# Designing an antibody Fv against a macadamia trypsin/subtilisin inhibitor-like protein

Target, the trypsin/subtilisin inhibitor-like protein of *Macadamia integrifolia*: MEPFPNCTSCTCAKEACADHFPAGTKVKWPELLGVKGKEAVQVIKKENELVTPWLIAKHDIFLHYVCCDRVFVIVDSENRDPEALVCAIPRVG

Starting Fv, with heavy (H:) and light (L:) chains each numbered sequentially: VH: QVQLQQSGPGLVKPSQTLSLTCAISGDSITKEETEWNWIRQSPSRGLEWLGRILVADGGQNDYALSVKSRITINPDTSKNQFSLQLNSVTPEDTAVYYCARVSIEDKQLFVIWGQGTLVTVSS VL: DIQMTQSPSSLSASVGDRVTITCRASQTVVAYLAWYQQKPGKAPKLLIYAADRLASGVPSRFSGSGSGTDFTLTISSLQPEDFATYYCQQDFDDPTFGQGTKVEIK

Predicted starting complex, target first:
Amino acid sequence: MEPFPNCTSCTCAKEACADHFPAGTKVKWPELLGVKGKEAVQVIKKENELVTPWLIAKHDIFLHYVCCDRVFVIVDSENRDPEALVCAIPRVG
Amino acid sequence: QVQLQQSGPGLVKPSQTLSLTCAISGDSITKEETEWNWIRQSPSRGLEWLGRILVADGGQNDYALSVKSRITINPDTSKNQFSLQLNSVTPEDTAVYYCARVSIEDKQLFVIWGQGTLVTVSS
Amino acid sequence: DIQMTQSPSSLSASVGDRVTITCRASQTVVAYLAWYQQKPGKAPKLLIYAADRLASGVPSRFSGSGSGTDFTLTISSLQPEDFATYYCQQDFDDPTFGQGTKVEIK
Repeated sequence: MEPFPNCTSCTCAKEACADHFPAGTKVKWPELLGVKGKEAVQVIKKENELVTPWLIAKHDIFLHYVCCDRVFVIVDSENRDPEALVCAIPRVG
Repeated sequence: QVQLQQSGPGLVKPSQTLSLTCAISGDSITKEETEWNWIRQSPSRGLEWLGRILVADGGQNDYALSVKSRITINPDTSKNQFSLQLNSVTPEDTAVYYCARVSIEDKQLFVIWGQGTLVTVSS
Repeated sequence: DIQMTQSPSSLSASVGDRVTITCRASQTVVAYLAWYQQKPGKAPKLLIYAADRLASGVPSRFSGSGSGTDFTLTISSLQPEDFATYYCQQDFDDPTFGQGTKVEIK
């Protein structure tokens, strides 16, 4: 299992993540639900250059750190398959 | 084997501060990838997560919105303990309080719990 | 917060019965759903994690299923020690629990 990305702002509360960015910065991608994981990662990188998207599997285990410079892209696969479909709305945190 | 032992008074008067301590044996409070939690259970609200701390990696606190204005969770690394303080209590804070460990090795779930402490808020 | 609603709130069953308990989340929790068993005076005990994964030491008569918003705990053949209260809990966001389902002897 690949390690999760380092988080540089893990002190941000989930409700404060929007305030972490300039006004108008995109922090949520409802339209990526059902898109291939690899394509979703590329869209996120392009639309918010201040975050790091990470492809993860739906059963991956992670701590509840809230990181305002991270976006988990959760795919419907056991093995972080970039061809699998995004199964939760990607958002900062 | 990891065990959590709770202590603190079982009776608190309204408007005062509820204060509980959770002592850790078989593990370190500074353990990486580990969260130290408080959860309570009452007949009216059921099981309710109150908050957590992570002591490793510079520390992080996260508190439930419903109690955020009144709650503090602090580590005491020298005693290998963490505490709960809940200010300005009312009878609605009457509950059994649990501490719990969450870690990667526990699948990020509440596997290891303290024994529970009934705290009654009453004059 | 993500609201978790269990059904039924209570049920009566006999030893050997198949028991099904459901849990509904107010929004998707993907598969980040756990089931706990609690007996009076004790802390909850983990049964199922990640919606369908059996926790260590838990008998195989317990199983979980579902994803997204609708989840099910099944006890295939109820045993005397299974009379307890069962809770679901989501771990996709700040933890929240269902209100519980009490399983009583008929």

All structures and binding effects described here are computed, not measured.

## Around target Leu63, His64 and Tyr65

In trial 1, H:Leu54 in CDR-H2 rests against target Tyr65. Tighter or looser binding after H:L54F?

Tighter, by prediction, so this becomes the parent, the best design so far. H:Phe54 contacts target Leu63, His64 and Tyr65, and H:Asp57 gains a backbone hydrogen bond to Tyr65. The broad ring probably covers this loop better than leucine does.

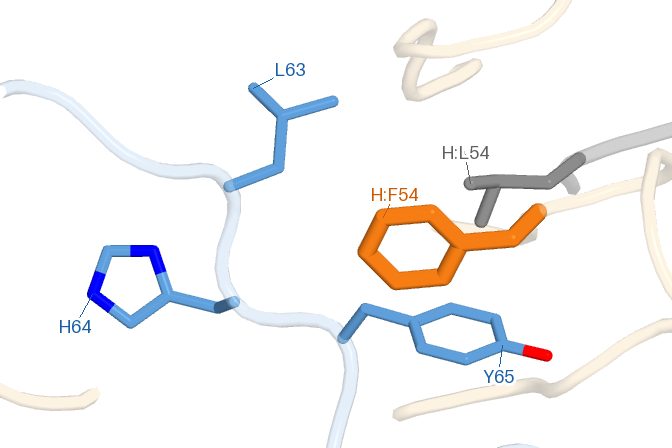
H:L54F, with the old side chain gray, the new one orange, and target Leu63, His64 and Tyr65 blue. Throughout, dashed lines are the polar contacts of just the one model drawn; a bond that most other predictions lack is treated as absent in the text.

Alongside that bond from H:Asp57, L:Ala50 in CDR-L2 only grazes target His59 and Ile61. What would you expect from H:D57Y/L:A50V in trial 2?

Expect stronger binding, probably; both substitutions carry forward. H:Tyr57 keeps the backbone bond and lies against target Tyr65, while L:Val50 settles onto His59 and Ile61. Added packing at either site could be responsible.

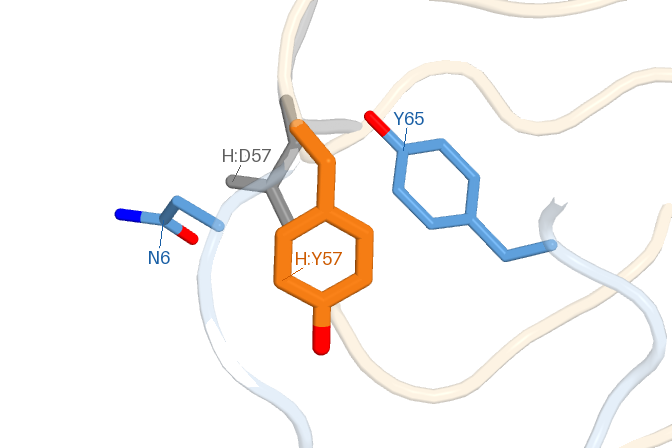
H:D57Y beside target Asn6 and Tyr65.

H:Glu35 in CDR-H1 touches target Leu63 and hydrogen-bonds to the His64 backbone. How does H:E35K, trial 3, affect the thermodynamic favourability of binding?

It drops sharply in the model, and the parent stays. Lysine contacts target Leu63 and His64, but the hydrogen bond disappears. Replacing an acceptor with a positively charged donor likely mismatches this stretch of backbone.

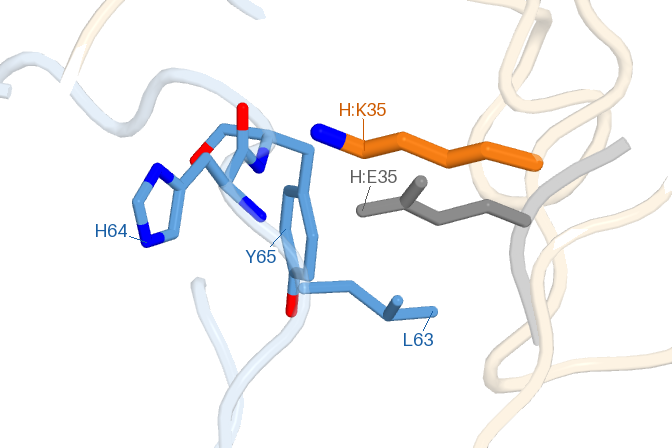
H:E35K with target Leu63, His64 and Tyr65.

H:Tyr57 lies against target Tyr65, H:Val102 in CDR-H3 brushes Leu63, and L:Asp91 in CDR-L3 meets His64 through packing and a backbone hydrogen bond. Weaker or stronger: trial 4, with H:Y57V/H:V102A/L:D91Y?

Weaker, as computed, so none is kept. H:Val57 touches target Cys10 and Tyr65 but loses its backbone bond, H:Ala102 has no lasting contact, and L:Tyr91 preserves the His64 interactions. H:Glu35 loses its hydrogen bond, and both it and H:Phe54 leave target Leu63. That disruption may explain the result, though no single substitution can be blamed.

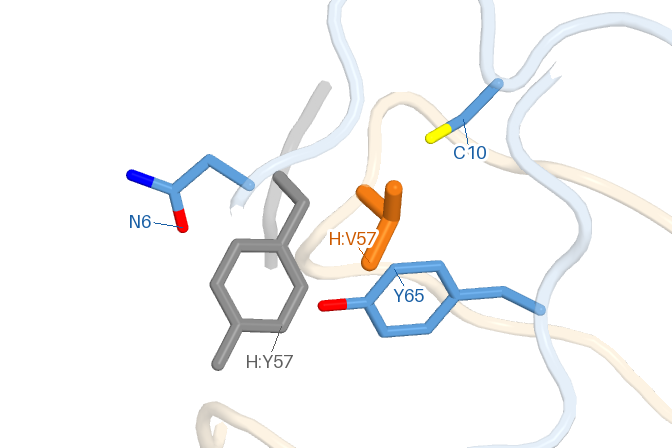
H:Y57V near target Asn6, Cys10 and Tyr65.

## The light chain facing target Lys58 to Phe62 and Ala88

H:Asn61 in CDR-H2 skims target Ala13, while L:Val50 sits on His59 and Ile61. Tighter or looser binding after H:N61Y/L:V50Y in trial 5?

Looser is the prediction, and the parent stands. H:Tyr61 reaches target Phe4, and L:Tyr50 trades its packing for a backbone hydrogen bond to His59. Again H:Glu35 loses its bond and, with H:Phe54, its hold on target Leu63. One or both bulky rings may shift the pose.

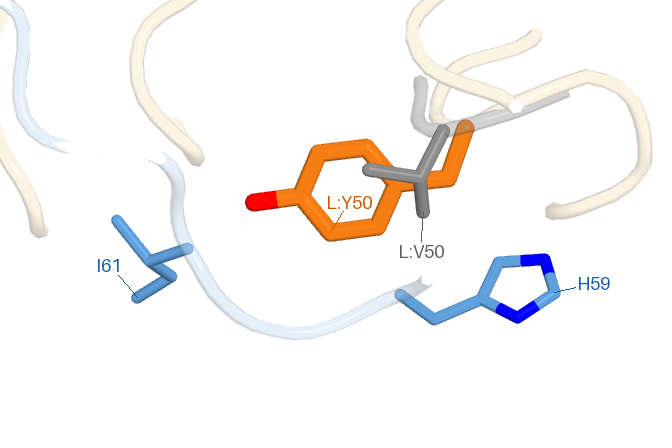
L:V50Y beside target His59 and Ile61.

L:Phe92 in CDR-L3 leans on target Ala88. What would you expect if trial 6 applied L:F92Y?

Expect roughly unchanged binding; phenylalanine stays. Tyrosine makes the same contact, suggesting that its hydroxyl adds little to what the ring provides.

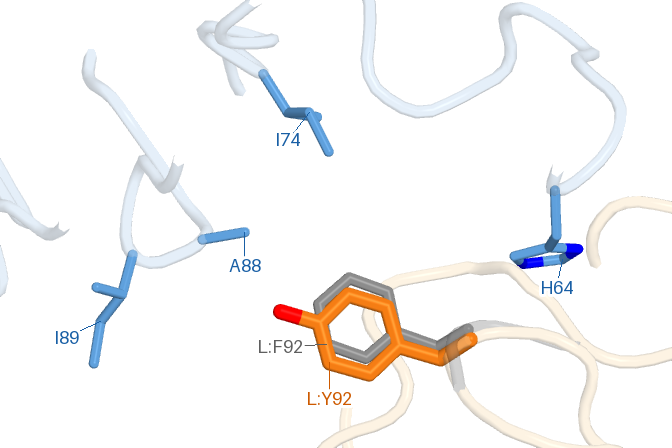
L:F92Y among target His64, Ile74, Ala88 and Ile89.

L:Tyr32 in CDR-L1 contacts target Phe62 and hydrogen-bonds to the backbones of Lys58 and Asp60. How is the favourability of binding affected by L:Y32E in trial 7?

It goes up in the prediction, giving a new parent. Glutamate still touches target Phe62 but gives up both bonds, while L:Asp52 gains a hydrogen bond to His59. These contacts do not readily explain the improvement.

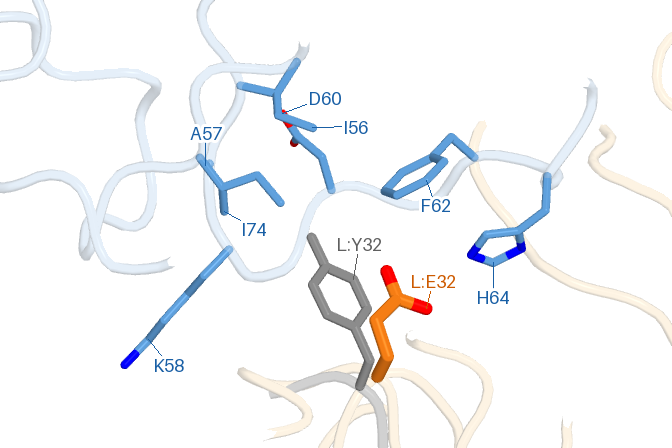
L:Y32E with nearby target residues, including Lys58, Asp60, Phe62 and His64.

Next door, L:Ala31 rests on target His59. Weaker or stronger: the trial 8 binder, with L:A31E?

Weaker, as modelled, so alanine remains. Glutamate keeps that contact and adds packing and a salt bridge with target Lys58, so the contacts alone would mislead. Perhaps desolvating another carboxylate beside L:Glu32 costs more than the bridge returns.

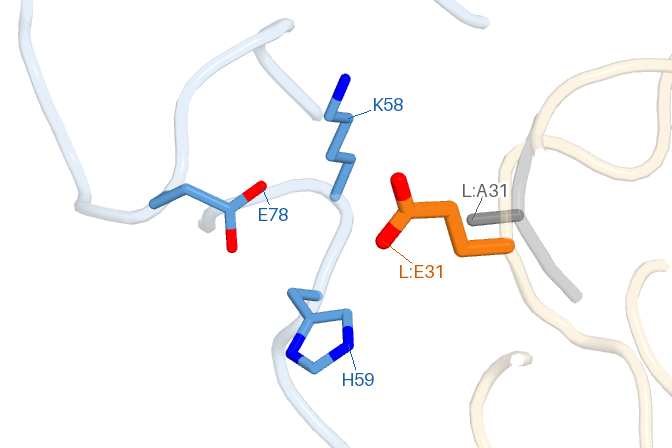
L:A31E near target Lys58, His59 and Glu78.

## CDR-H2 and the light-chain packing sites

H:Gln60 in CDR-H2 lies against target Tyr65 and Val66, hydrogen-bonding to the latter's backbone. H:Gln108 in CDR-H3 grazes target Ile61, and L:Val50 covers His59 and Ile61. Tighter or looser binding after trial 9's H:Q60N/H:Q108E/L:V50A?

Looser, by computation, and the set is dropped. H:Asn60 bonds to the backbones of target Cys12 and Val66, but its packing moves to Cys12. H:Glu108 remains marginal, and L:Ala50 scarcely reaches its partners. Lost packing on either chain is a plausible cause.

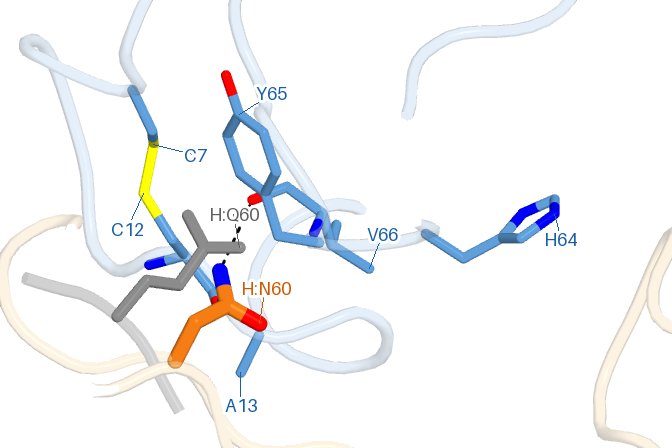
H:Q60N with target residues including Cys12, Tyr65 and Val66.

H:Phe54 spans target Leu63 to Tyr65, whereas H:Asn61 now has no persistent contact. What would you expect from H:F54L/H:N61L in trial 10?

Expect weaker binding, likely; the parent is retained. H:Leu54 reaches only target Tyr65, and H:Leu61 finds no stable partner. Given trial 1, losing the ring is the likelier cause.

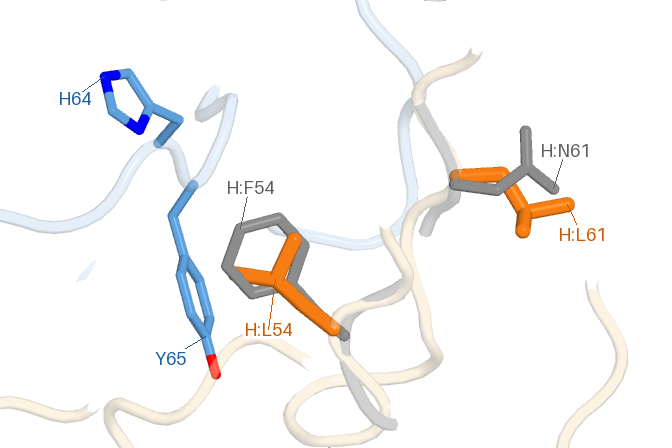
H:F54L/H:N61L by target His64 and Tyr65, with the old binder superimposed on the new pose.

L:Phe92 still sits against target Ala88. How does L:F92W, trial 11, affect the favourability of binding?

It is essentially unaffected in the model, so the parent holds. Tryptophan reaches target Ile74 as well as Ala88, but the smaller ring apparently suffices.

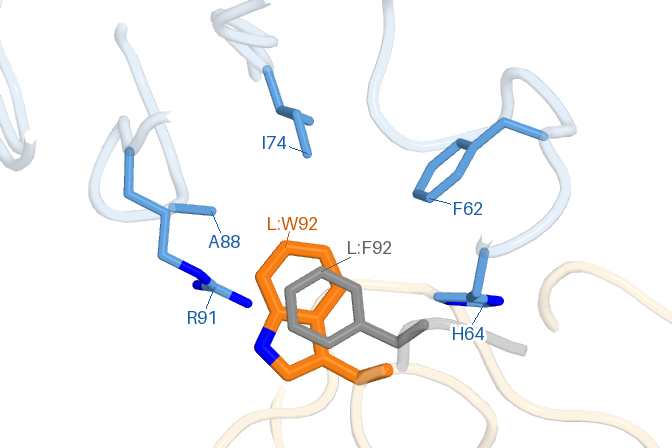
L:F92W amid target Phe62, His64, Ile74, Ala88 and Arg91.

H:Phe54 covers target Leu63 to Tyr65, L:Val50 meets His59 and Ile61, and L:Phe92 touches Ala88. Weaker or stronger: trial 12, with H:F54L/L:V50A/L:F92Y?

Much weaker, by prediction, and nothing carries forward. H:Leu54 retains only target Tyr65, L:Ala50 makes glancing contact, and L:Tyr92 stays on Ala88. Since L:F92Y alone is neutral in trial 6, shrinking the other two side chains probably does the damage.

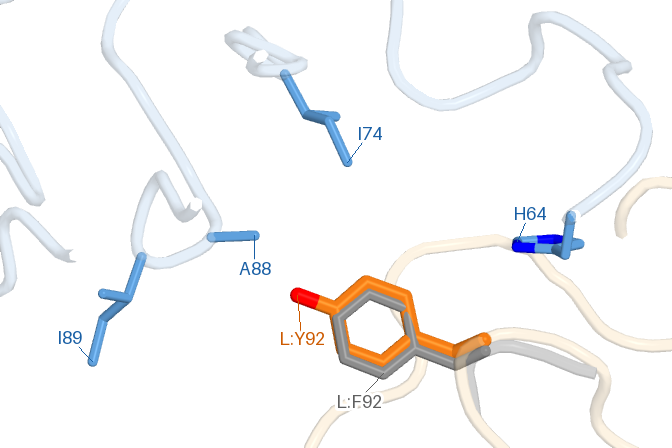
L:F92Y, from the triple substitution, with target His64, Ile74, Ala88 and Ile89.

Trial 13 again concerns the ring on target Ala88. Tighter or looser binding after L:F92L?

Looser, as computed, so phenylalanine is kept. Leucine loses target Ala88 and merely brushes His64. With all three aromatic residues performing alike, this position seems to need a ring's reach or flat surface.

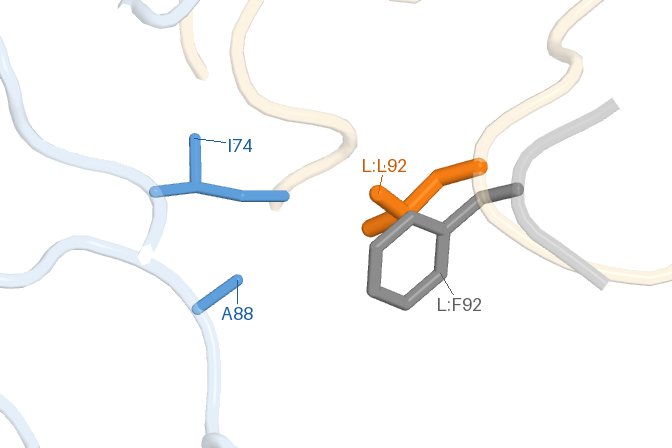
L:F92L beside target Ile74 and Ala88.

## Around target Tyr65, Ile61 and Lys14

H:Tyr57 engages target Tyr65 through packing and a backbone hydrogen bond. In CDR-H3, H:Lys107 skims target Ile61 and H:Phe110 has no consistent contact. What would you expect from trial 14's H:Y57E/H:K107N/H:F110Y?

Expect stronger binding, probably; this is the new parent. H:Glu57 stays against target Tyr65 without the bond, H:Asn107 grazes Met1 and Ile61, and H:Tyr110 still lacks a steady partner. H:Glu33 gains packing against target Tyr65, while H:Phe54 leaves Leu63. The loops may settle differently, but the contacts neither explain the gain clearly nor single out a substitution.

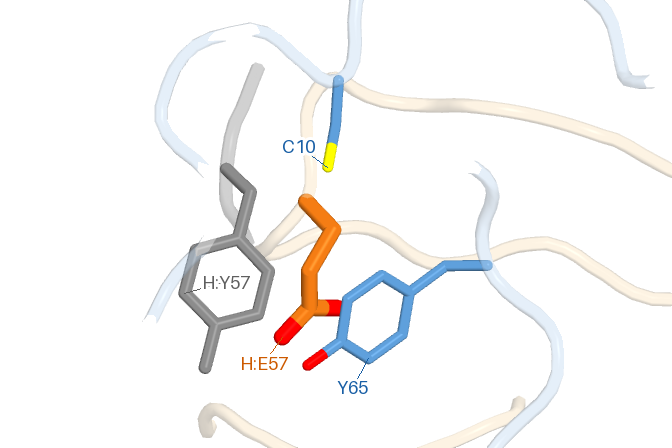
H:Y57E near target Cys10 and Tyr65, with the old binder overlaid on the new pose.

H:Arg52 in CDR-H2 sits near the likewise positive target Lys14, and framework residue L:Tyr49 contacts Ile61. How is the favourability of binding affected by H:R52L/L:Y49W in trial 15?

It falls steeply in the prediction, and both are discarded. H:Leu52 meets target His64, L:Trp49 keeps Ile61, and H:Glu35 gains hydrogen bonds to His64. However, H:Glu33 and H:Glu57 lose target Tyr65, which may outweigh any relief of charge repulsion.

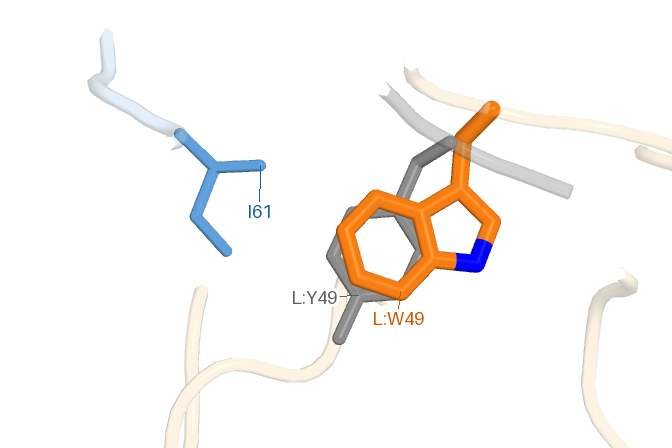
L:Y49W beside target Ile61.

Trial 16 changes only H:Arg52, the neighbour of target Lys14. Weaker or stronger: the binder with H:R52I?

Weaker, as modelled, so arginine stays. Isoleucine contacts target His64, and H:Glu35 again bonds there, but H:Glu33 loses Tyr65 and H:Gln60 loses a bond to the Cys10 backbone. Arginine may help organise the surrounding polar side chains despite its awkward-looking charge.

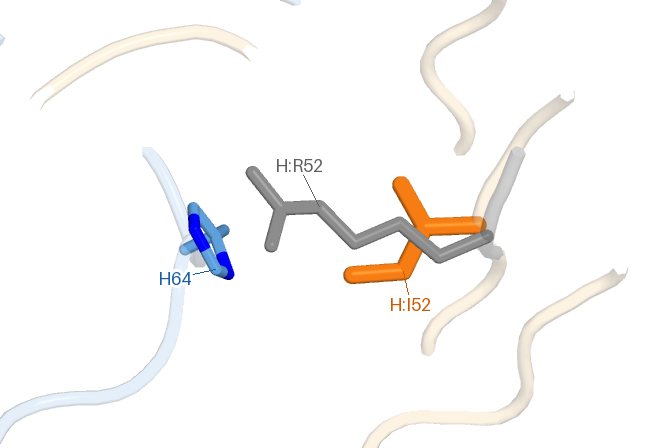
H:R52I beside target His64.

## The interface as a whole

The best design comes from trial 14: VH: QVQLQQSGPGLVKPSQTLSLTCAISGDSITKEETEWNWIRQSPSRGLEWLGRIFVAEGGQNDYALSVKSRITINPDTSKNQFSLQLNSVTPEDTAVYYCARVSIEDNQLYVIWGQGTLVTVSS VL: DIQMTQSPSSLSASVGDRVTITCRASQTVVAELAWYQQKPGKAPKLLIYVADRLASGVPSRFSGSGSGTDFTLTISSLQPEDFATYYCQQDFDDPTFGQGTKVEIK

It differs from the start by H:L54F/H:D57E/H:K107N/H:F110Y/L:Y32E/L:A50V. Its predicted binding is far better, with moderate confidence in the modelled interface.

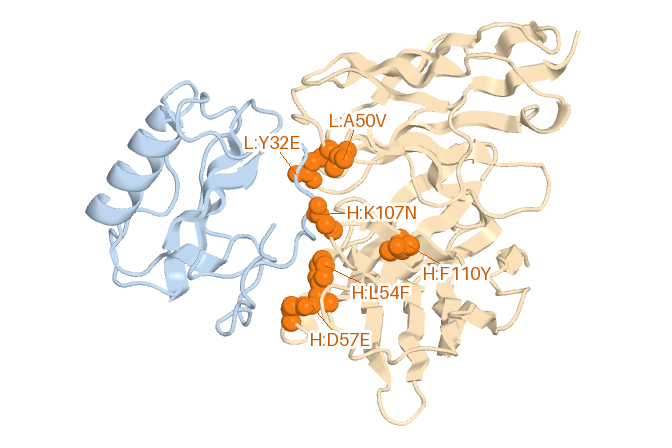
The final complex, with the target pale blue, the binder pale orange and side chains that differ from the start as orange spheres.

The predictions favour a binder that covers the target loop from Lys58 to Val66. The clearest preferences are phenylalanine at H:54 against target His64 and Tyr65, glutamate over tyrosine at L:32 beside Phe62, and an aromatic ring at L:92 on Ala88. Valine at L:50 appears to suit target His59 and Ile61 better than alanine or tyrosine, although it is never tested alone. H:Glu57, H:Asn107 and H:Tyr110 are supported only as a set.

In the final model, H:Ile104 also supplies hydrophobic packing along target Ile61 to Leu63, H:Gln60 bonds to the Cys10 and Val66 backbones, and L:Asp93, L:Asp94 and H:Asp62 form salt bridges with Lys14.

The predictions argue against lysine in place of H:Glu35, an aliphatic residue in place of H:Arg52, leucine at H:54 or L:92, and glutamate at L:31 beside L:Glu32, even though it forms a salt bridge.